Fitting a minibinder to an archaeal orotate phosphoribosyltransferase

A phenylalanine sat at the heart of this site on an archaeal orotate phosphoribosyltransferase, within reach of five residues from one helix of a 66-residue minibinder. Beside it lay helical isoleucines and a loop offering backbone hydrogen bonds. Every structure and binding effect described here was computed, not measured.

Target sequence: MQESSSLDILKQKLLGCQAVKFGDFTLTSGKKSKFYVDMKLASTDPEILGLIAKEFSKHISDEIDFIAGMELGAVPLAVALSLETGLPYSMIRKSAREHGTGSRIEGPSQGKAILVDDVATTGGSNIESIKSLIDENVEVLQVMVVVDREEGAAEKIAPFNLDYRSLIKISDLVD

Starting binder: QPPLLTRSEYRKAHNEKMLLLILRMERRAAAGGDDEDDDGLTDEEEARLQELAALVEAYEEEQRQQ

Computed backbone of the complex, before any changes:
């Protein structure tokens, strides 16, 4: 049995706060699932949010100029990682704001970025975030998510040759 | 054998490659995803994607050997 690593502690806390629940669920799409993920239960807990930031910080490239996160699920993670690393962060809007430039990015928008998110499913929102950054000529070096539901995101992102990483795969939480 | 890009050319080529991949994904999703013969890119766009992929890979391989 391994010693209590910070990743093992994070896994236990995600289960304990019910950010990840196992059971029988019917998703909005109508699909059945044996688990449910609500990362806001974790990201609104200061201890768990801090652990997430520490885990992300272990893998961040020293070339990164800023951290980016899209909307409600990712912005707290971007903030926490910013505080942990000293790097500035930006927020990506889902739709462009029409009062001036129409940019979707609030904050730094030049240089080399790491994109963070709470959950990866099919990868669609990760792709949308990547597109918003590269439309502004940002160089996206890394994408990191807390939980990968193993629904195809890794495969969809693979052709981009980015450093894609999840801290936890949903299958790792099942004994 | 594709020519080696400069760092600045690589960044632009890599971003253009990613935009074409995203465009293909978006077009396939708009078509409903059930027509595998419709890959979402024109012949010219596919050729450009393959050209960019080769240039990008050559640069990245050179960096791994450095």
């Amino acid at each position: 049995m391994q010693e209590s690593s910070s990743l093992d502690i994070l896994k236990q806390k995600l289960l304990g706060c019910q950010a990840v629940k196992f059971g029988d669920f019917t998703l909005t799409s109508g699909k059945k699932s044996k688990f449910y993920v609500d990362m806001k239960l974790a990201s609104t807990d200061p201890e768990i949010l801090g652990l997430i930031a520490k885990e992300f910080s272990k893998h961040i490239s020293d070339e990164i100029d800023f951290i980016a996160g899209m909307e409600l699920g990712a912005v707290p993670l971007a903030v926490a990682l910013s505080l942990e690393t000293g790097l500035p962060y930006s927020m990506i809007r889902k739709s462009a704001r029409e009062h001036g430039t129409g940019s979707r990015i609030e904050g730094p928008s030049q240089g080399k970025a790491i994109l963070v998110d709470d959950v990866a499913t099919t990868g669609g929102s990760n792709i949308e975030s990547i597109k918003s950054l590269i439309d502004e000529n940002v160089e996206v070096l890394q994408v990191m998510v807390v939980v990968d539901r193993e629904e195809g995101a890794a495969e969809k992102i693979a052709p981009f040759n980015l450093d894609y990483r999840s801290l936890i795969k949903i299958s790792d939480l099942v004994d | 054998q594709p020519p080696l890009l400069t760092r600045s050319e690589y960044r632009k080529a890599h971003n253009e490659k990613m935009l074409l991949l995203i465009l293909r994904m978006e077009r396939r999703a708009a078509a409903g995803g059930d027509d595998e013969d419709d890959d979402g890119l024109t012949d010219e766009e596919e050729a450009r994607l393959q050209e960019l992929a080769a240039l990008v890979e050559a640069y990245e391989e050179e960096q791994r050997q450095q």

That phenylalanine was the target's F160. The binder's first helix laid M18, L19, L21, I22 and M25 across it and its neighbours, while R7, R11, H14 and N15 met the polar edge of the site. Each candidate made one edit to the running best, initially the starting design.

The first candidate was E60R, in the binder's second helix, where glutamate had only grazed the target's N161. Engineered into the running best, it greatly loosened predicted binding. No reliable pose emerged, and so faint an original contact did not explain the loss.

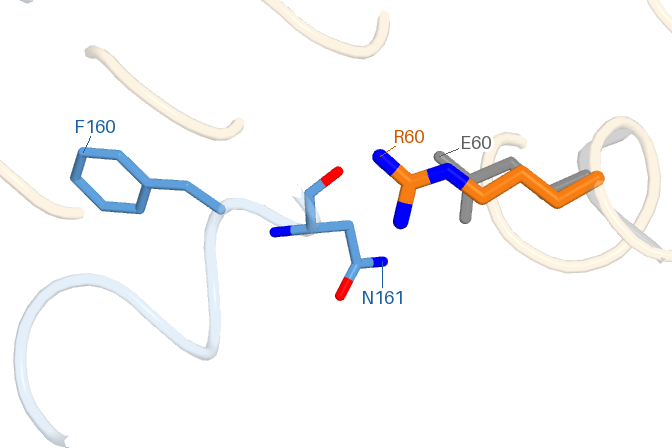
E60R, laid onto the earlier design's pose, near the target's F160 and N161, with the old side chain gray, the new one orange and target residues blue. These views use one predicted model apiece and draw its polar contacts as dashes; a bond that most other predictions lack is treated as absent in the text.

Back on the first helix, I22F replaced an isoleucine nestled against the target's I127, K131 and F160. Grafting it on weakened the modelled grip. The complex could not be placed with confidence; perhaps a rigid ring was too large for the space between those residues.

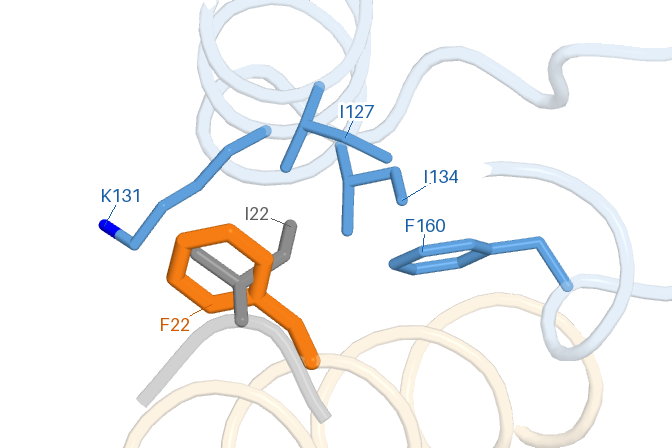
I22F with the target's I127, K131, I134 and F160.

L21K put lysine where leucine had rested against the target's P159 and F160. This variant underperformed the running best in predicted binding. Its pose was uncertain, but a charged group was plausibly a poor partner for two nonpolar rings.

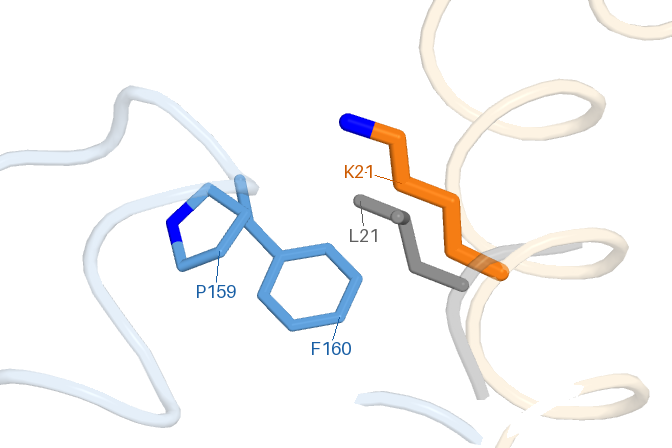
L21K with the target's P159 and F160.

R7F removed an arginine that formed a salt bridge with the target's E139 while sitting near the like-charged K112. The running best was predicted to remain by far the better binder. There was no dependable pose to inspect, though phenylalanine had no charge with which to keep the bridge.

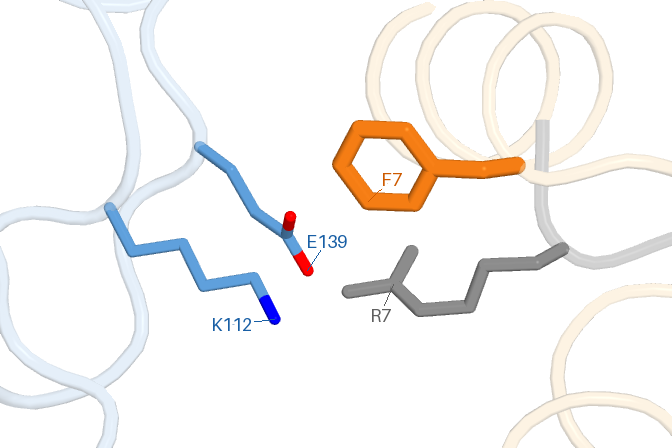
R7F with the target's K112 and E139.

R7I swapped that same E139 partner for a compact, branched hydrocarbon. The binder carrying it fell short of the running best in computed binding. Again the pose was unsettled, and again the lost charge pair was a likely cause.

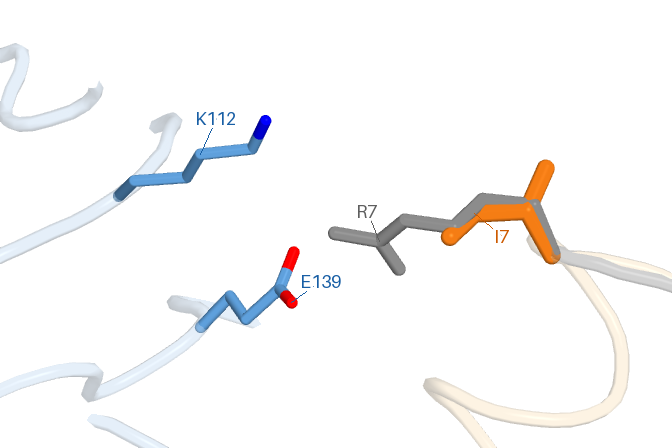
R7I, laid onto the earlier design's pose, with the target's K112 and E139.

With R7H, the bridging arginine gave way to a shorter polar side chain, and predicted affinity fell. Histidine, usually neutral, only brushed the target's K112 and E139. Together, the three substitutions suggested that reaching E139 with a positive charge was worth the repulsion from K112.

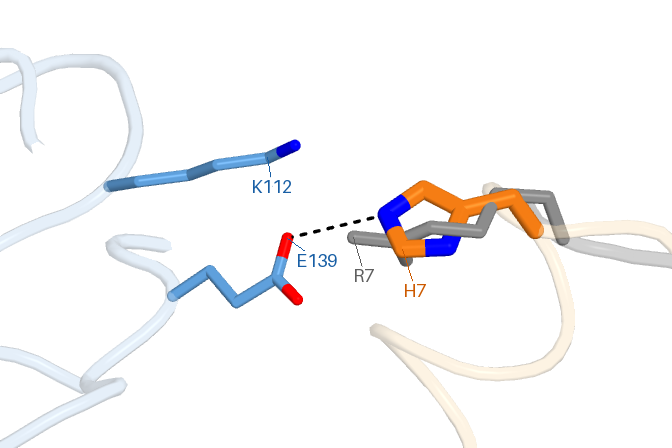
R7H with the target's K112 and E139.

L21A trimmed the leucine covering the target's P159 and F160 to a methyl group. Introduced into the running best, it loosened modelled binding. Alanine lost P159 and scarcely reached F160, so being nonpolar was apparently not enough without leucine's reach.

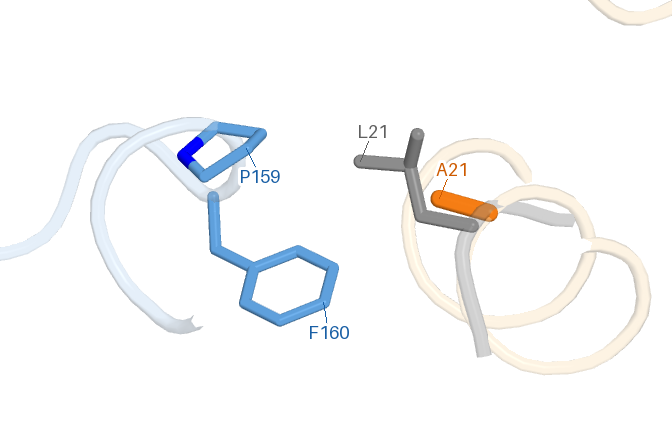
L21A with the target's P159 and F160.

R11D reversed the charge of an arginine lying alongside the target's E139. The edit weakened the predicted grip. No trustworthy pose was found, but placing one carboxylate near another would be expected to repel.

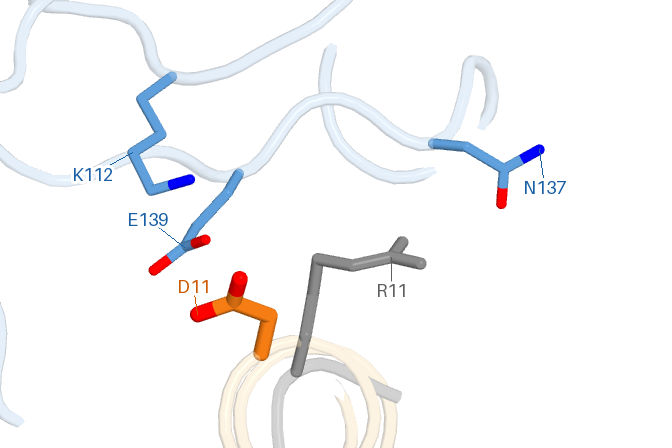
R11D with the target's K112, N137 and E139.

M18W enlarged the methionine that sat against the target's I134 and F160. The variant's computed binding trailed the running best. Its placement was unclear, and tryptophan's double ring may have been too bulky for the gap.

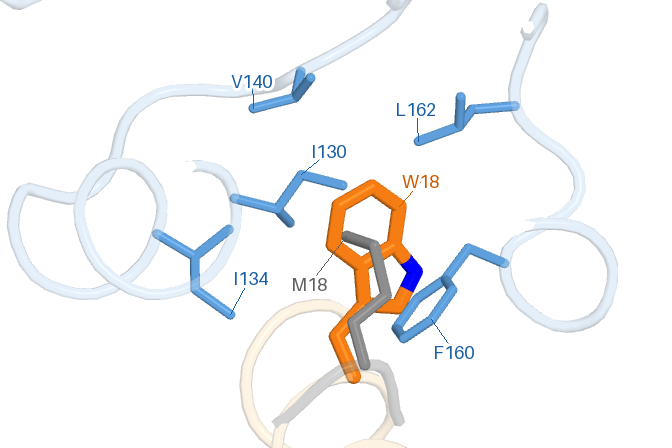
M18W with the target's I130, I134, V140, F160 and L162.

M18I exchanged the same methionine, still touching I134 and F160, for a shorter, branched residue. The running best was predicted to be far outperformed, and this candidate took its place. Isoleucine touched the same two target residues, so the contacts alone did not explain the gain. Branched close to the backbone and less flexible than methionine, it may have fitted more snugly with less freedom to lose on binding.

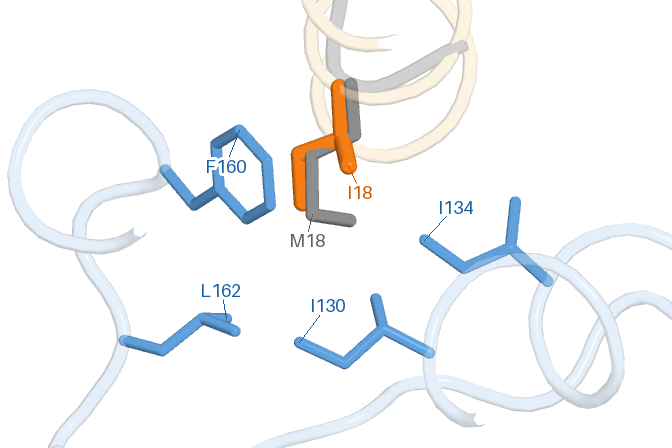
M18I with the target's I130, I134, F160 and L162.

I18F then put an aromatic ring in place of that isoleucine between the target's I134 and F160. This binder fell far below the new running best in predicted binding. It yielded no convincing pose and, like tryptophan, hinted at limited room.

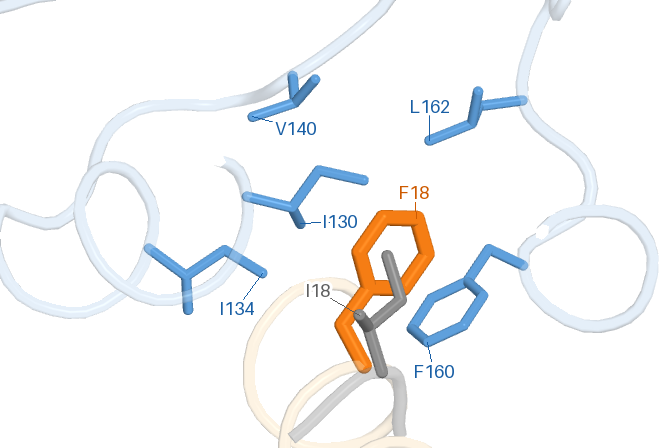
I18F with the target's I130, I134, V140, F160 and L162.

N15K altered an asparagine that leaned on the target's I134 and hydrogen-bonded to the backbone of V138. Computed affinity held about steady, and the edit was not kept. Lysine stayed against I134 and hydrogen-bonded to its backbone and to N137. Elsewhere, the binder's R11 gained a salt bridge with E139, while its H14 touched N161 and its K17 hydrogen-bonded to it. The new polar contacts may simply have offset the lost one, since water competes for such groups.

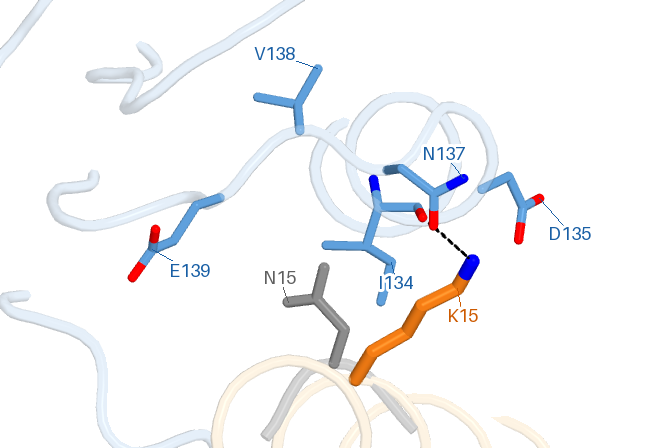
N15K with the target's I134, D135, N137, V138 and E139.

E26L replaced a glutamate in glancing contact with the target's K131. Built into the running best, it loosened predicted binding. Leucine found no lasting partner on the target, suggesting that even a loose attraction to K131 was worth more than added hydrophobic surface here.

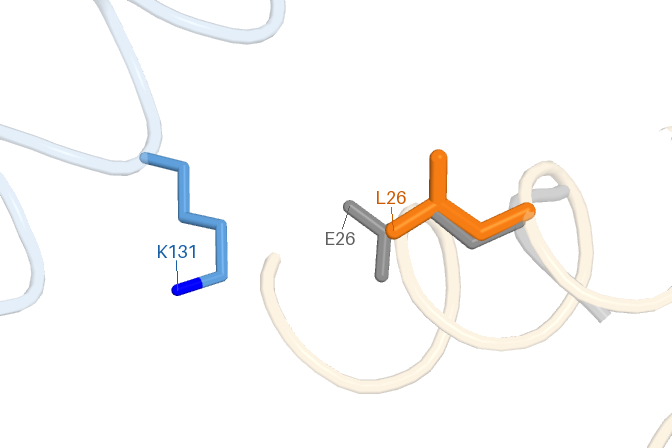
E26L with the target's K131.

K17L changed a lysine that only skimmed the target's P159 and N161. The modelled grip was essentially unchanged, and the running best stayed. Leucine made no consistent target contact, so neither side chain seemed to contribute much.

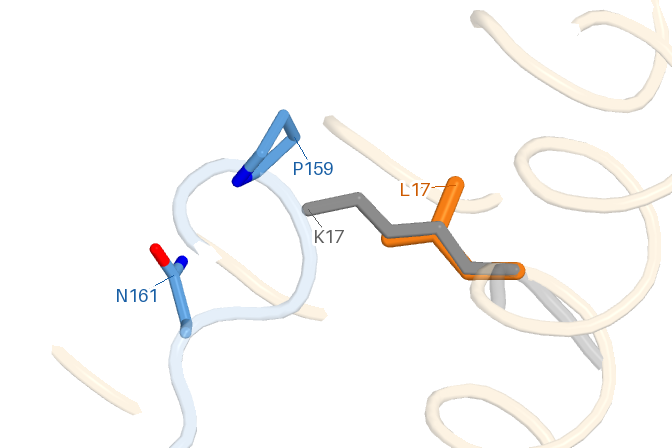
K17L with the target's P159 and N161.

L21K returned, now alongside I18, again replacing the leucine against the target's P159 and F160. The variant's predicted binding lagged far behind the running best. Lysine still lay against both residues and hydrogen-bonded to the backbone of P159. The binder's E26 gained a salt bridge with K131, but its H14 lost a hydrogen bond to the backbone of F160. The new bonds probably could not repay the cost of holding a charge at a hydrophobic patch.

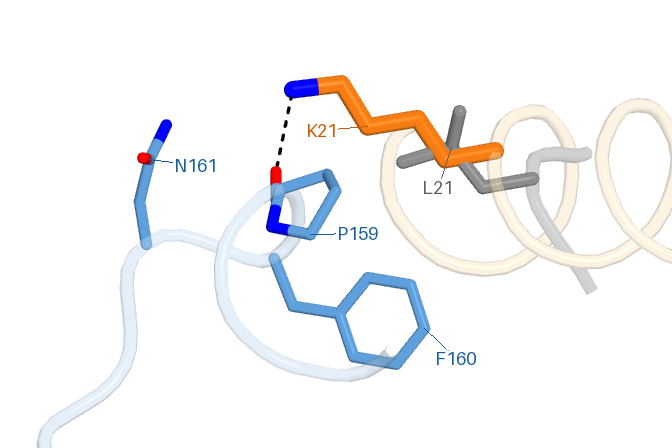
L21K with the target's P159, F160 and N161.

I18L moved just one branch of the side chain touching the target's I134 and F160. The running best was predicted to be much the stronger binder. Leucine kept both contacts and the binder's E26 bridged to K131, but L21 lost touch with P159 and H14 lost its bond to F160. Since the two residues are isomers, shape was the likely issue: a branch farther from the backbone may have shifted how the helix sat.

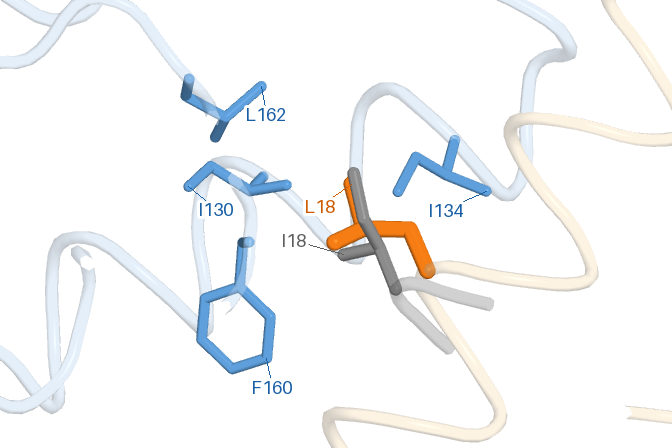
I18L with the target's I130, I134, F160 and L162.

H14R lengthened the histidine that hydrogen-bonded to the backbone of the target's F160. The binder carrying it outperformed the running best in predicted binding and replaced it. Arginine bonded instead to the backbone of V140, and the binder's E26 gained the salt bridge with K131. That bridge had also appeared in two candidates predicted to be much weaker, so it was no guarantee of improvement. More plausibly, arginine's reach and multiple donors suited the target's loop.

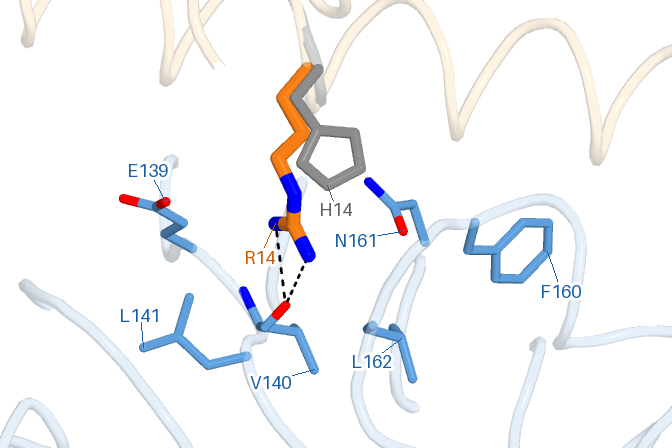
H14R with the target's E139, V140, L141, F160, N161 and L162.

The best design overall carried M18I and H14R. It was predicted to bind far better than the start, with a confidently modelled interface that also included hydrogen bonds from its R11 to the backbone of the target's N137 and from its E60 to N161.

Final binder: QPPLLTRSEYRKARNEKILLLILRMERRAAAGGDDEDDDGLTDEEEARLQELAALVEAYEEEQRQQ

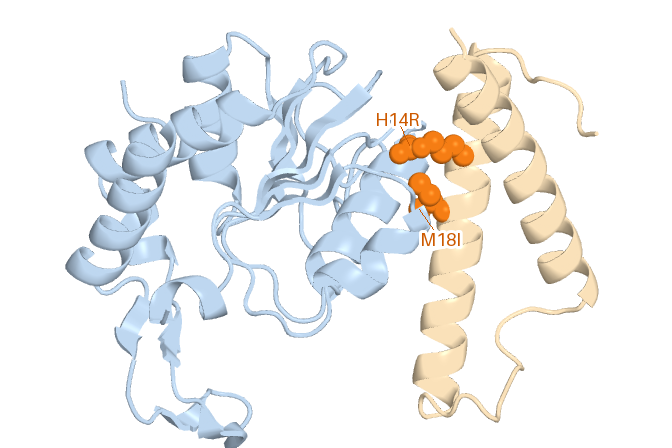
The final complex, with the target pale blue, the binder pale orange and the side chains that differ from the start as orange spheres.

For this target, the predictions favored a helix presenting well-fitted aliphatic side chains to F160 and its neighbours. Binder position 18, against I134 and F160, strongly preferred isoleucine among the residues tried. Position 21 did best with leucine over P159 and F160, and position 22 with isoleucine against I127, K131 and F160. L19 and M25 completed the patch but were never varied.

Around that core, the predictions favored arginine at binder positions 7 and 11 beside the target's E139, arginine at 14 reaching the V140 backbone, and glutamate at 26 and 60, near K131 and N161. Position 15 accepted asparagine or lysine, and position 17 lysine or leucine. They disfavored aromatic rings at 18 or 22, leucine at 18, lysine or alanine at 21, and removing or reversing the charges at 7, 11, 26 and 60.